# Fitting a helical minibinder to a truncated hemoglobin

The surface we want to cover is a stretch of phenylalanines, leucines and valines, bordered by polar and charged side chains. It belongs to a group 1 truncated hemoglobin from Perkinsus.

Target sequence: MSSLYETIGGAPAVDAAVELFYKKNLSDERIKNVFAKTDMSKLKDHQRNFLTYAFGGPNNYTGRSMRAAHEGYNITELQFDAVVENLTNTLKELGVGQDSIDQVIAIASGQHDNVVGH

Starting binder, 92 residues: SESEEEREELIEALEELLERVAELLAPYPGDPRVVYYYQQALLLVAIVVIVFRRGGEESEEQREAFAEMIEEMEEEVDELAEELEEEEEEAQ

Structure prediction before any mutation:
């Protein structure tokens, strides 16, 4: 039985997902300033190892969080929505089916009451 | 079936994880560590959803791996929460 990692295309597919998702986040005016002084290479490596572990590939996952200095800025609900939007657009560009994308959105929206149609 | 119940339990655990991270993001919205874990939790949701939508072809070992990843991230988020509280107290 092949691993899910191999089924989705292995390391190149994981790398593409990581690069595309973080490219969208780093260029998004709503959220990019949060990471202005962060060494993004370490975050991308952590995410790559995380996804590789999640899909059953070679395992380098460590779980270490990155410390970062930040210039206190107000994050709005728009920043939460921006991350979800960038993820769904990443999945669309990678060919993930809409039913799967809708379920991801439903799970993500369950923890943000102000996106419910009140 | 047992596999359907395990999938439901994993989805609930993912929802709880997202809720935990969202609770941290409200008081610390500009902290890149908190935003990073929000991104990571959402990526895990996407992975699990995609795997489960394949009609139950995942193995029990894969479900156990997802549970371990959720638990590890919960521990990392709890550690971050403690660190943020200590930093806030020191900044008084």
């Amino acid at each position: 039985m092949s691993s899910l990692y191999e089924t989705i295309g292995g390391a190149p597919a994981v790398d593409a997902a990581v690069e595309l998702f973080y490219k969208k986040n780093l260029s998004d005016e709503r959220i990019k300033n949060v990471f202005a002084k962060t060494d993004m290479s370490k975050l991308k490596d952590h995410q790559r190892n995380f996804l590789t572990y999640a899909f059953g590939g070679p395992n380098n996952y460590t779980g270490r969080s990155m410390r970062a200095a930040h210039e206190g800025y107000n994050i709005t609900e728009l920043q939460f929505d921006a991350v979800v939007e960038n993820l769904t657009n990443t999945l669309k560009e990678l060919g993930v089916g809409q039913d799967s994308i809708d379920q991801v959105i439903a799970i993500a929206s369950g923890q943000h009451d102000n996106v419910v149609g009140h | 079936s047992e596999s359907e119940e395990e999938r439901e339990e994993l989805i609930e655990a993912l929802e709880e994880l997202l809720e935990r991270v969202a609770e941290l993001l409200a008081p610390y919205p500009g902290d890149p560590r908190v935003v990073y874990y929000y991104q990571q939790a959402l990526l895990l949701v996407a992975i699990v959803v995609i795997v489960f939508r394949r009609g139950g072809e995942e193995s029990e070992e894969q479900r156990e791996a997802f549970a371990e990843m959720i638990e590890e991230m919960e521990e990392e988020v709890d550690e971050l929460a403690e660190e943020l509280e200590e930093e806030e107290e020191e900044a008084q």

The binder's second helix lies across the hydrophobic middle, flanked by its first and third. Every structure here is computed, and every verdict on binding comes from a prediction rather than a measurement. Mutations are always in the binder, and each mutant is built on and compared with the incumbent, the best design so far.

## The central helix and its flanks

We begin with tyrosine 36 to glutamine, leucine 44 to phenylalanine and valine 51 to alanine. The mutant ranks higher and becomes the incumbent. Gln36 gives up tyrosine's hydrogen bond to target His46, keeps target Leu43 and reaches Met66. Phe44 extends the packing from target Phe50 to Ala54, while Ala51 only grazes target Leu4. A broad ring plausibly suits that hydrophobic patch, but we cannot credit any one mutation.

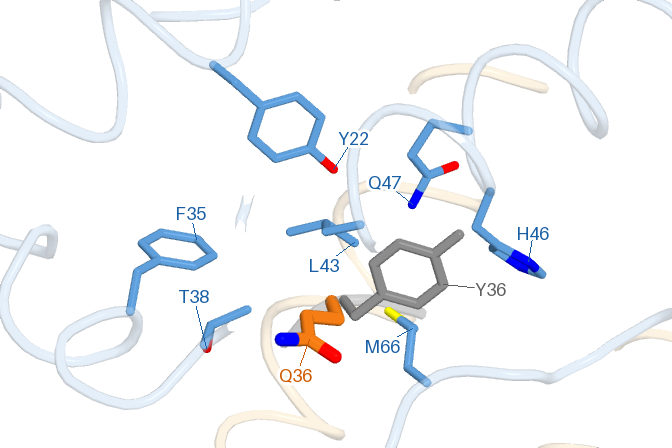
Tyrosine 36 to glutamine near target Leu43, His46 and Met66, with the old side chain gray, the new one orange and target residues blue. Dashes in these pictures mark polar contacts in a single prediction; the text goes by what most predictions agree on, which may be fewer bonds.

Next comes glutamate 83 to tyrosine, which ranks lower. Glu83 forms a salt bridge with target Arg64, something a neutral ring cannot do. Losing the charge may be the cost, though the mutant cannot be placed reliably enough to tell.

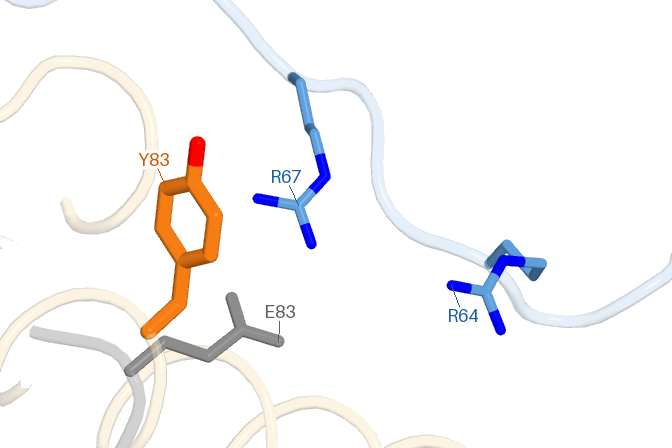
Glutamate 83 to tyrosine, beside target Arg64 and Arg67.

Glutamine 36 to glutamate, paired with tyrosine 38 to phenylalanine, is predicted to be strongly deleterious. In the incumbent, Gln36 lies against target Leu43 and Met66, and Tyr38 against target Phe80 and Val83. One mutation adds a charge and the other removes a hydroxyl; with the new arrangement uncertain, either could be responsible.

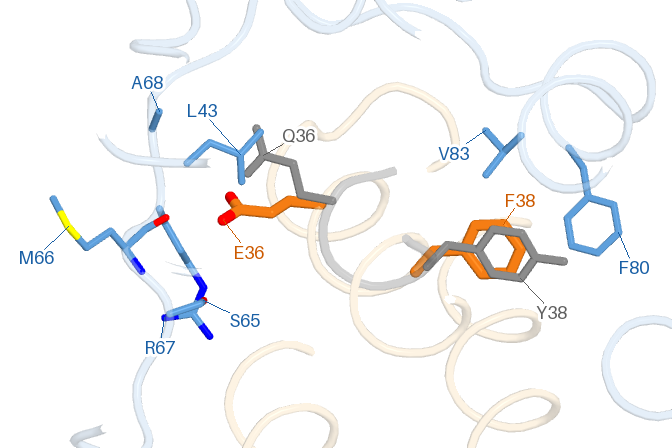
Glutamine 36 to glutamate and tyrosine 38 to phenylalanine, with target Leu43, Met66, Phe80 and Val83.

With glutamine 39 to asparagine, the design ranks higher, and we keep the change. The shorter amide stays against target Phe21 and Tyr22 but loses Val83 and the hydrogen bond to Tyr22. The binder shifts, bringing its Glu15, Ala22 and Leu25 against target Gly110, Phe80 and Leu78, respectively, while a few other contacts drop away. Perhaps the new seating is worth more than the hydrogen bond.

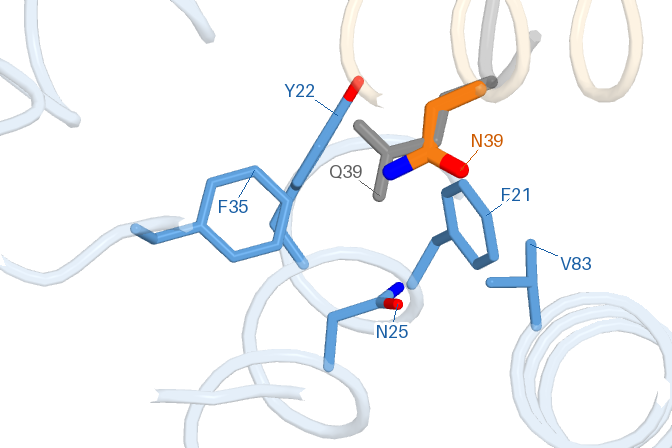
Glutamine 39 to asparagine, among target Phe21, Tyr22 and Val83.

Now take leucine 25 to isoleucine with isoleucine 47 to leucine. This pair ranks far higher and gives us a new incumbent. Ile25 keeps target Phe80 but lets go of Leu78. Leu47 adds target Leu51 to the existing contacts with Ile8 and Phe55, and binder Leu43 now meets target Ala17. Both swaps only move a branch point, which suggests a better fit of shape at one site or both.

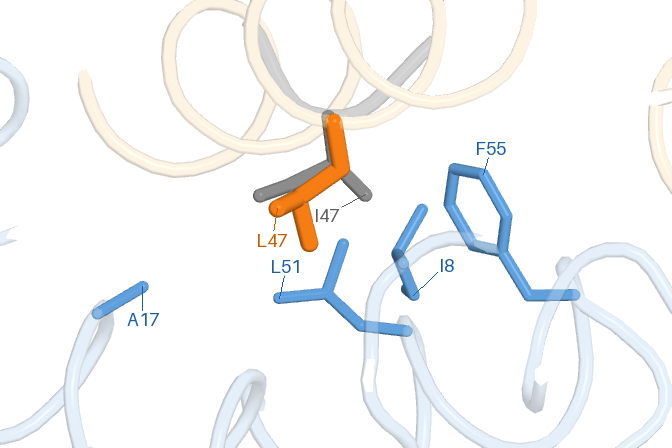
Isoleucine 47 to leucine, among target Ile8, Ala17, Leu51 and Phe55.

Glutamate 19 to arginine is predicted to be neutral, so the incumbent stays. Neither side chain makes lasting contact with the target, which probably explains why even a charge reversal is tolerated.

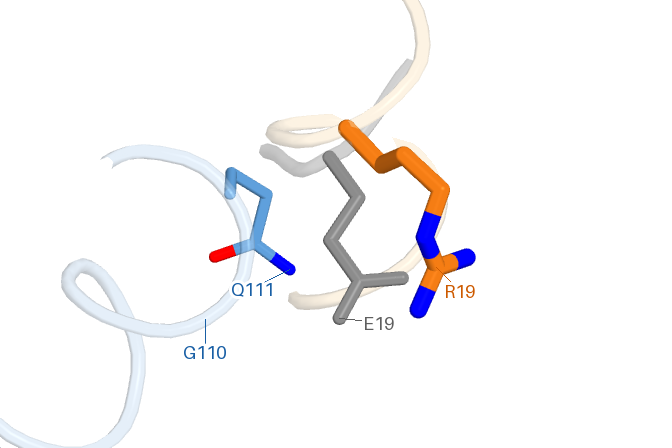
Glutamate 19 to arginine, shown with target Gly110 and Gln111.

## Around the target's Phe55 and Met66

Combining glycine 55 to asparagine with glutamine 62 to glutamate gives a mutant that ranks far lower. Binder position 55, in a loop, has no stable target contact either way. Gln62 touches target Leu4 and Phe55 and hydrogen-bonds to the latter's backbone; Glu62 retains only Leu4. Binder Ile11 and Glu15 lose contacts too. The new charge could be at fault, or the loop may need glycine's flexibility.

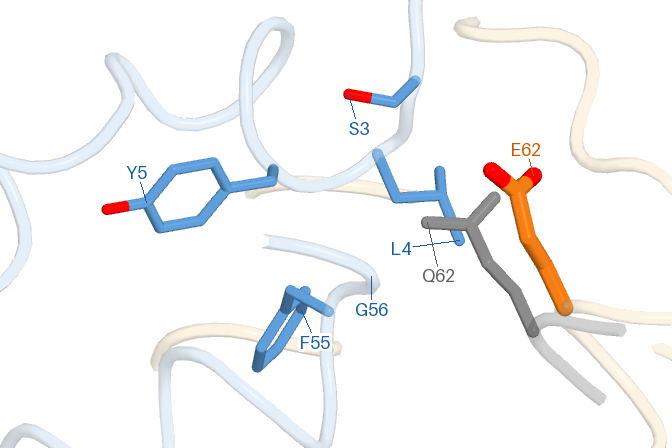
Glutamine 62 to glutamate, near target Leu4 and Phe55.

For phenylalanine 44 to glutamate, the prediction is strongly deleterious. The ring covers target Phe50, Leu51, Ala54 and Phe55, whereas glutamate reaches just the first two. Burying a carboxylate among nonpolar groups is probably costly, and new hydrogen bonds elsewhere do not rescue the mutant.

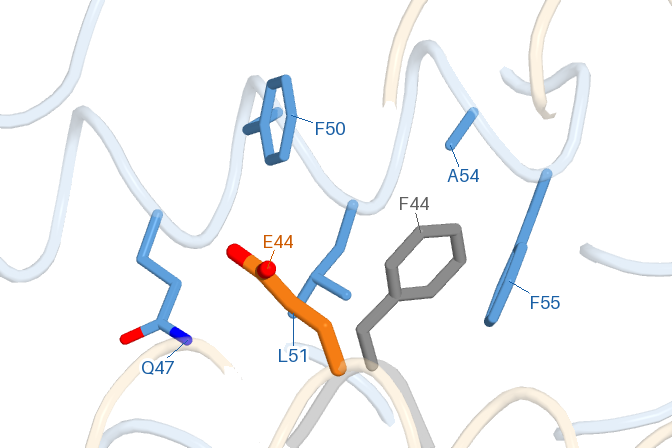
Phenylalanine 44 to glutamate, with target Phe50, Leu51, Ala54 and Phe55.

Glutamine 36 to aspartate ranks about level with the incumbent and is not adopted. Asp36 still rests on target Leu43 and Met66, but lacks the hydrogen bonds that Gln36 by now makes to target His70 and the Met66 backbone. A new bond from binder Gln40 to target Gln47 may compensate. So negative charge at 36 seems insufficient to explain the earlier glutamate and phenylalanine pair.

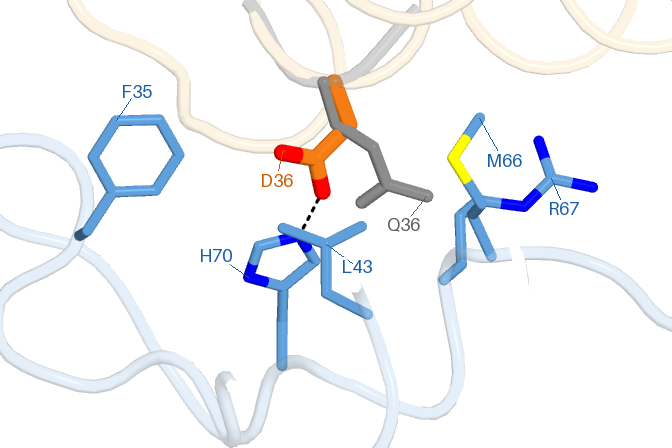
Glutamine 36 to aspartate, beside target Leu43, Met66 and His70.

What about glutamine 62 to serine? It is predicted to be neutral, and glutamine stays. Serine only brushes target Leu4 and loses both the packing and the hydrogen bond at target Phe55, so those interactions appear dispensable.

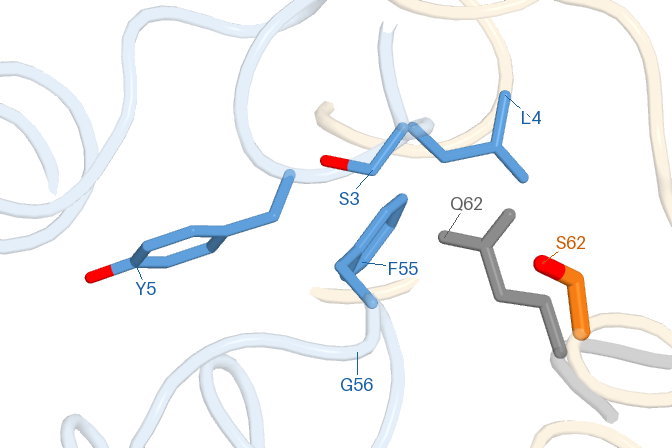
Glutamine 62 to serine, with target Leu4 and Phe55.

At the same site, glutamine 62 to methionine ranks lower. Methionine keeps target Leu4 and loses Phe55, but serine loses Phe55 without penalty, so the local contacts do not explain this. Farther away, binder Arg33 parts from target Arg67 and His70, hinting at a wider disturbance.

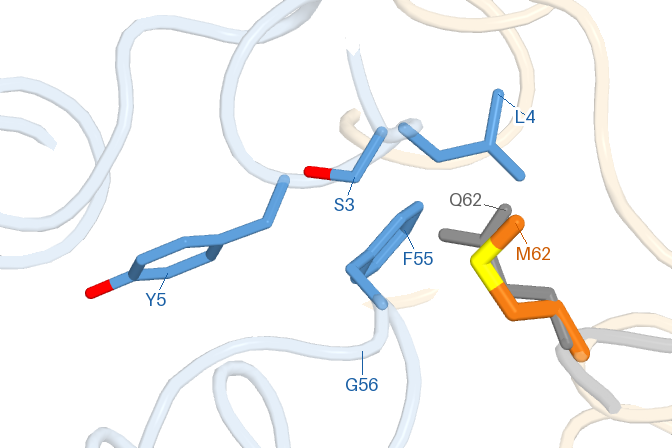
Glutamine 62 to methionine, near target Leu4 and Phe55.

## The target's Arg67 and the wider rim

Tyrosine 37 to tryptophan is predicted to be deleterious. Tyr37 leans on target Arg67, while tryptophan finds no stable partner, and binder Arg33 loses that arginine as well. The larger ring may not fit where tyrosine does.

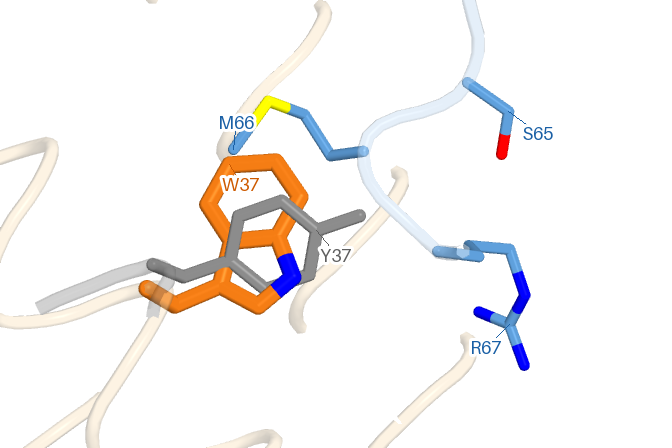
Tyrosine 37 to tryptophan, with target Ser65, Met66 and Arg67.

On the third helix, leucine 80 to phenylalanine ranks below the incumbent. Leu80 touches target Arg67; Phe80 does not hold that contact, and binder Arg33 again loses it too. Leucine's smaller, branched shape may sit more easily along the arginine.

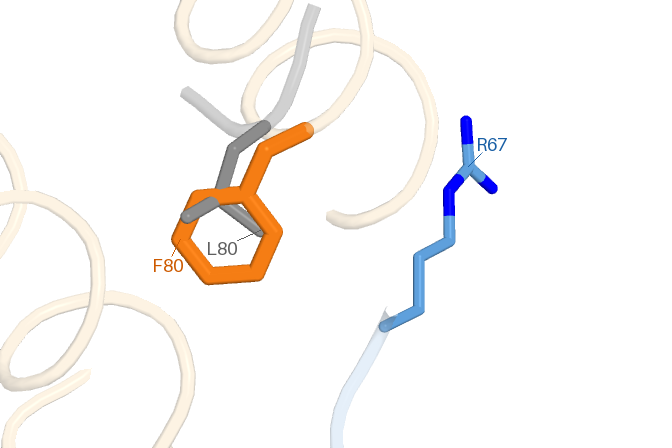
Leucine 80 to phenylalanine, shown with target Arg67.

Glutamate 15 to threonine together with glutamine 62 to isoleucine ranks far lower. Glu15 lies against target Gly110 and His112, with hydrogen bonds to His112 and the Gln111 backbone. Thr15 merely skims target Ile107. Ile62 contacts target Leu4, Ala54 and Phe55 without glutamine's hydrogen bond. Since serine does without that bond, the lost reach at position 15 is a reasonable suspect, but methionine's result warns that isoleucine may contribute.

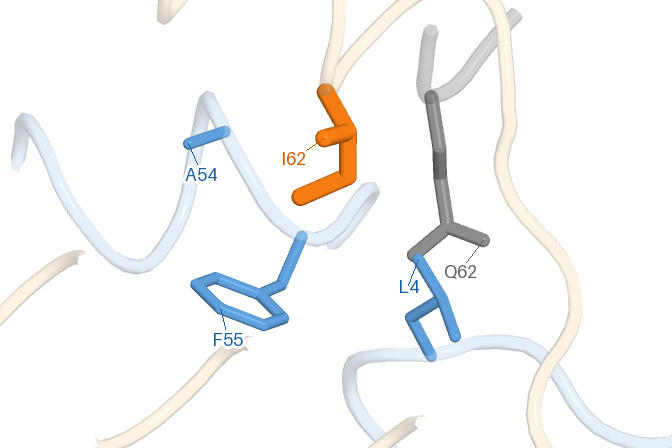
Glutamine 62 to isoleucine near target Leu4, Ala54 and Phe55, with the old binder laid onto the new pose.

The next mutant carries proline 32 to threonine, arginine 53 to glutamine and glutamate 72 to serine, and it ranks lower. Thr32 stays on target Val34 and adds a hydrogen bond to its backbone. Gln53 keeps target Ser100 but loses the salt bridge to Asp99 and the hydrogen bond to Gln103. Ser72 gives up target Tyr61 and Arg64. The loss of these long, charged side chains plausibly outweighs the new bond.

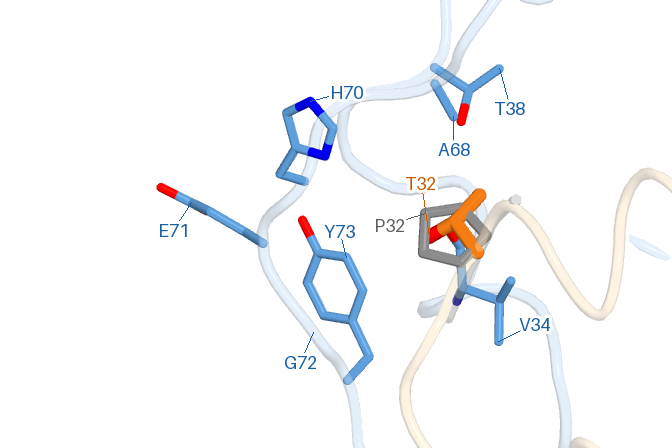
Proline 32 to threonine, near target Val34, Thr38 and His70.

Glutamate 15 to leucine, leucine 43 to tryptophan and alanine 65 to asparagine are jointly predicted to be strongly deleterious. No dependable placement emerges, so we can only reason from the incumbent. Leucine cannot reproduce Glu15's hydrogen bonds, tryptophan may crowd Leu43's site against target Ala17, Val18 and Phe21, and asparagine puts a polar group where Ala65 meets target Ala54.

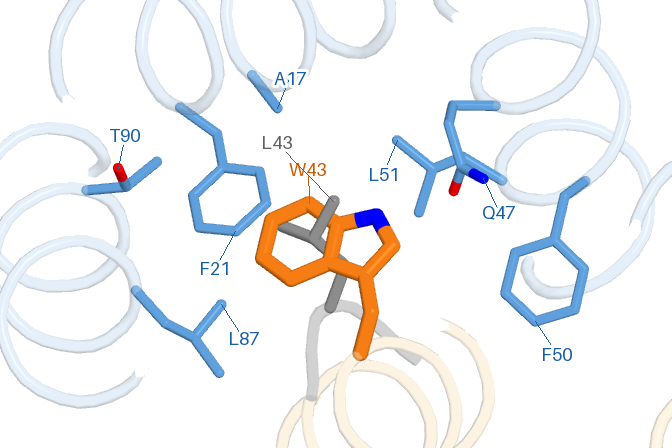
Leucine 43 to tryptophan, among target Ala17, Phe21, Leu51 and Leu87.

With proline 32 to alanine and glycine 56 to proline, the design ranks far lower. Ala32 preserves the contact with target Val34, while Pro56 loses glycine's faint touch on target Leu4 and Thr7. Those local changes seem too small for the drop. Proline may strain the binder's loop, which would fit the contacts lost at binder Glu15, Arg33 and Leu43, but neither mutation is tested alone.

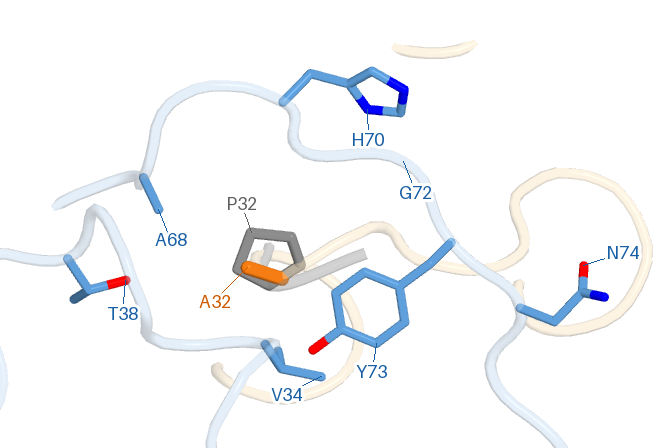
Proline 32 to alanine, beside target Val34, Thr38 and His70.

## What this surface asks of a binder

The best design overall ranks far higher than the start. It carries leucine 25 to isoleucine, tyrosine 36 to glutamine, glutamine 39 to asparagine, leucine 44 to phenylalanine, isoleucine 47 to leucine and valine 51 to alanine, and its interface is predicted with confidence.

Final sequence: SESEEEREELIEALEELLERVAELIAPYPGDPRVVQYYNQALLFVALVVIAFRRGGEESEEQREAFAEMIEEMEEEVDELAEELEEEEEEAQ

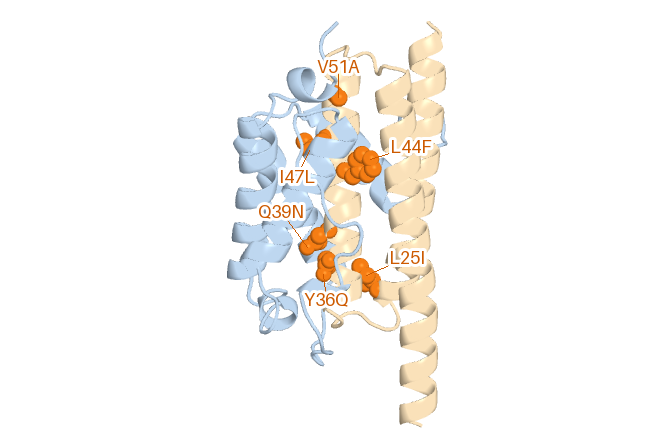
The whole final complex, with the target pale blue, the binder pale orange and side chains that differ from the start as orange spheres.

The predictions favor a closely fitted, mostly hydrophobic central helix. That means an aromatic Phe44 over target Phe50, Leu51, Ala54 and Phe55, with aliphatic Leu43 against target Phe21 and Leu47 against target Ile8 and Leu51. At binder position 39, the shorter amide is preferred, while position 36 accepts glutamine or aspartate.

Around that core, they favor keeping long polar side chains: Glu15 at target Gln111 and His112, Arg53 opposite target Asp99, and third-helix glutamates facing target Arg64 and Arg67. Of these, only Glu83 is tested alone. Binder position 19 tolerates a charge reversal, and position 62 takes glutamine or serine more readily than methionine.

They argue against a charge at binder position 44, against larger rings in place of Tyr37 or Leu80 beside target Arg67 and, less certainly, against replacing the binder's loop residues Gly55 and Gly56.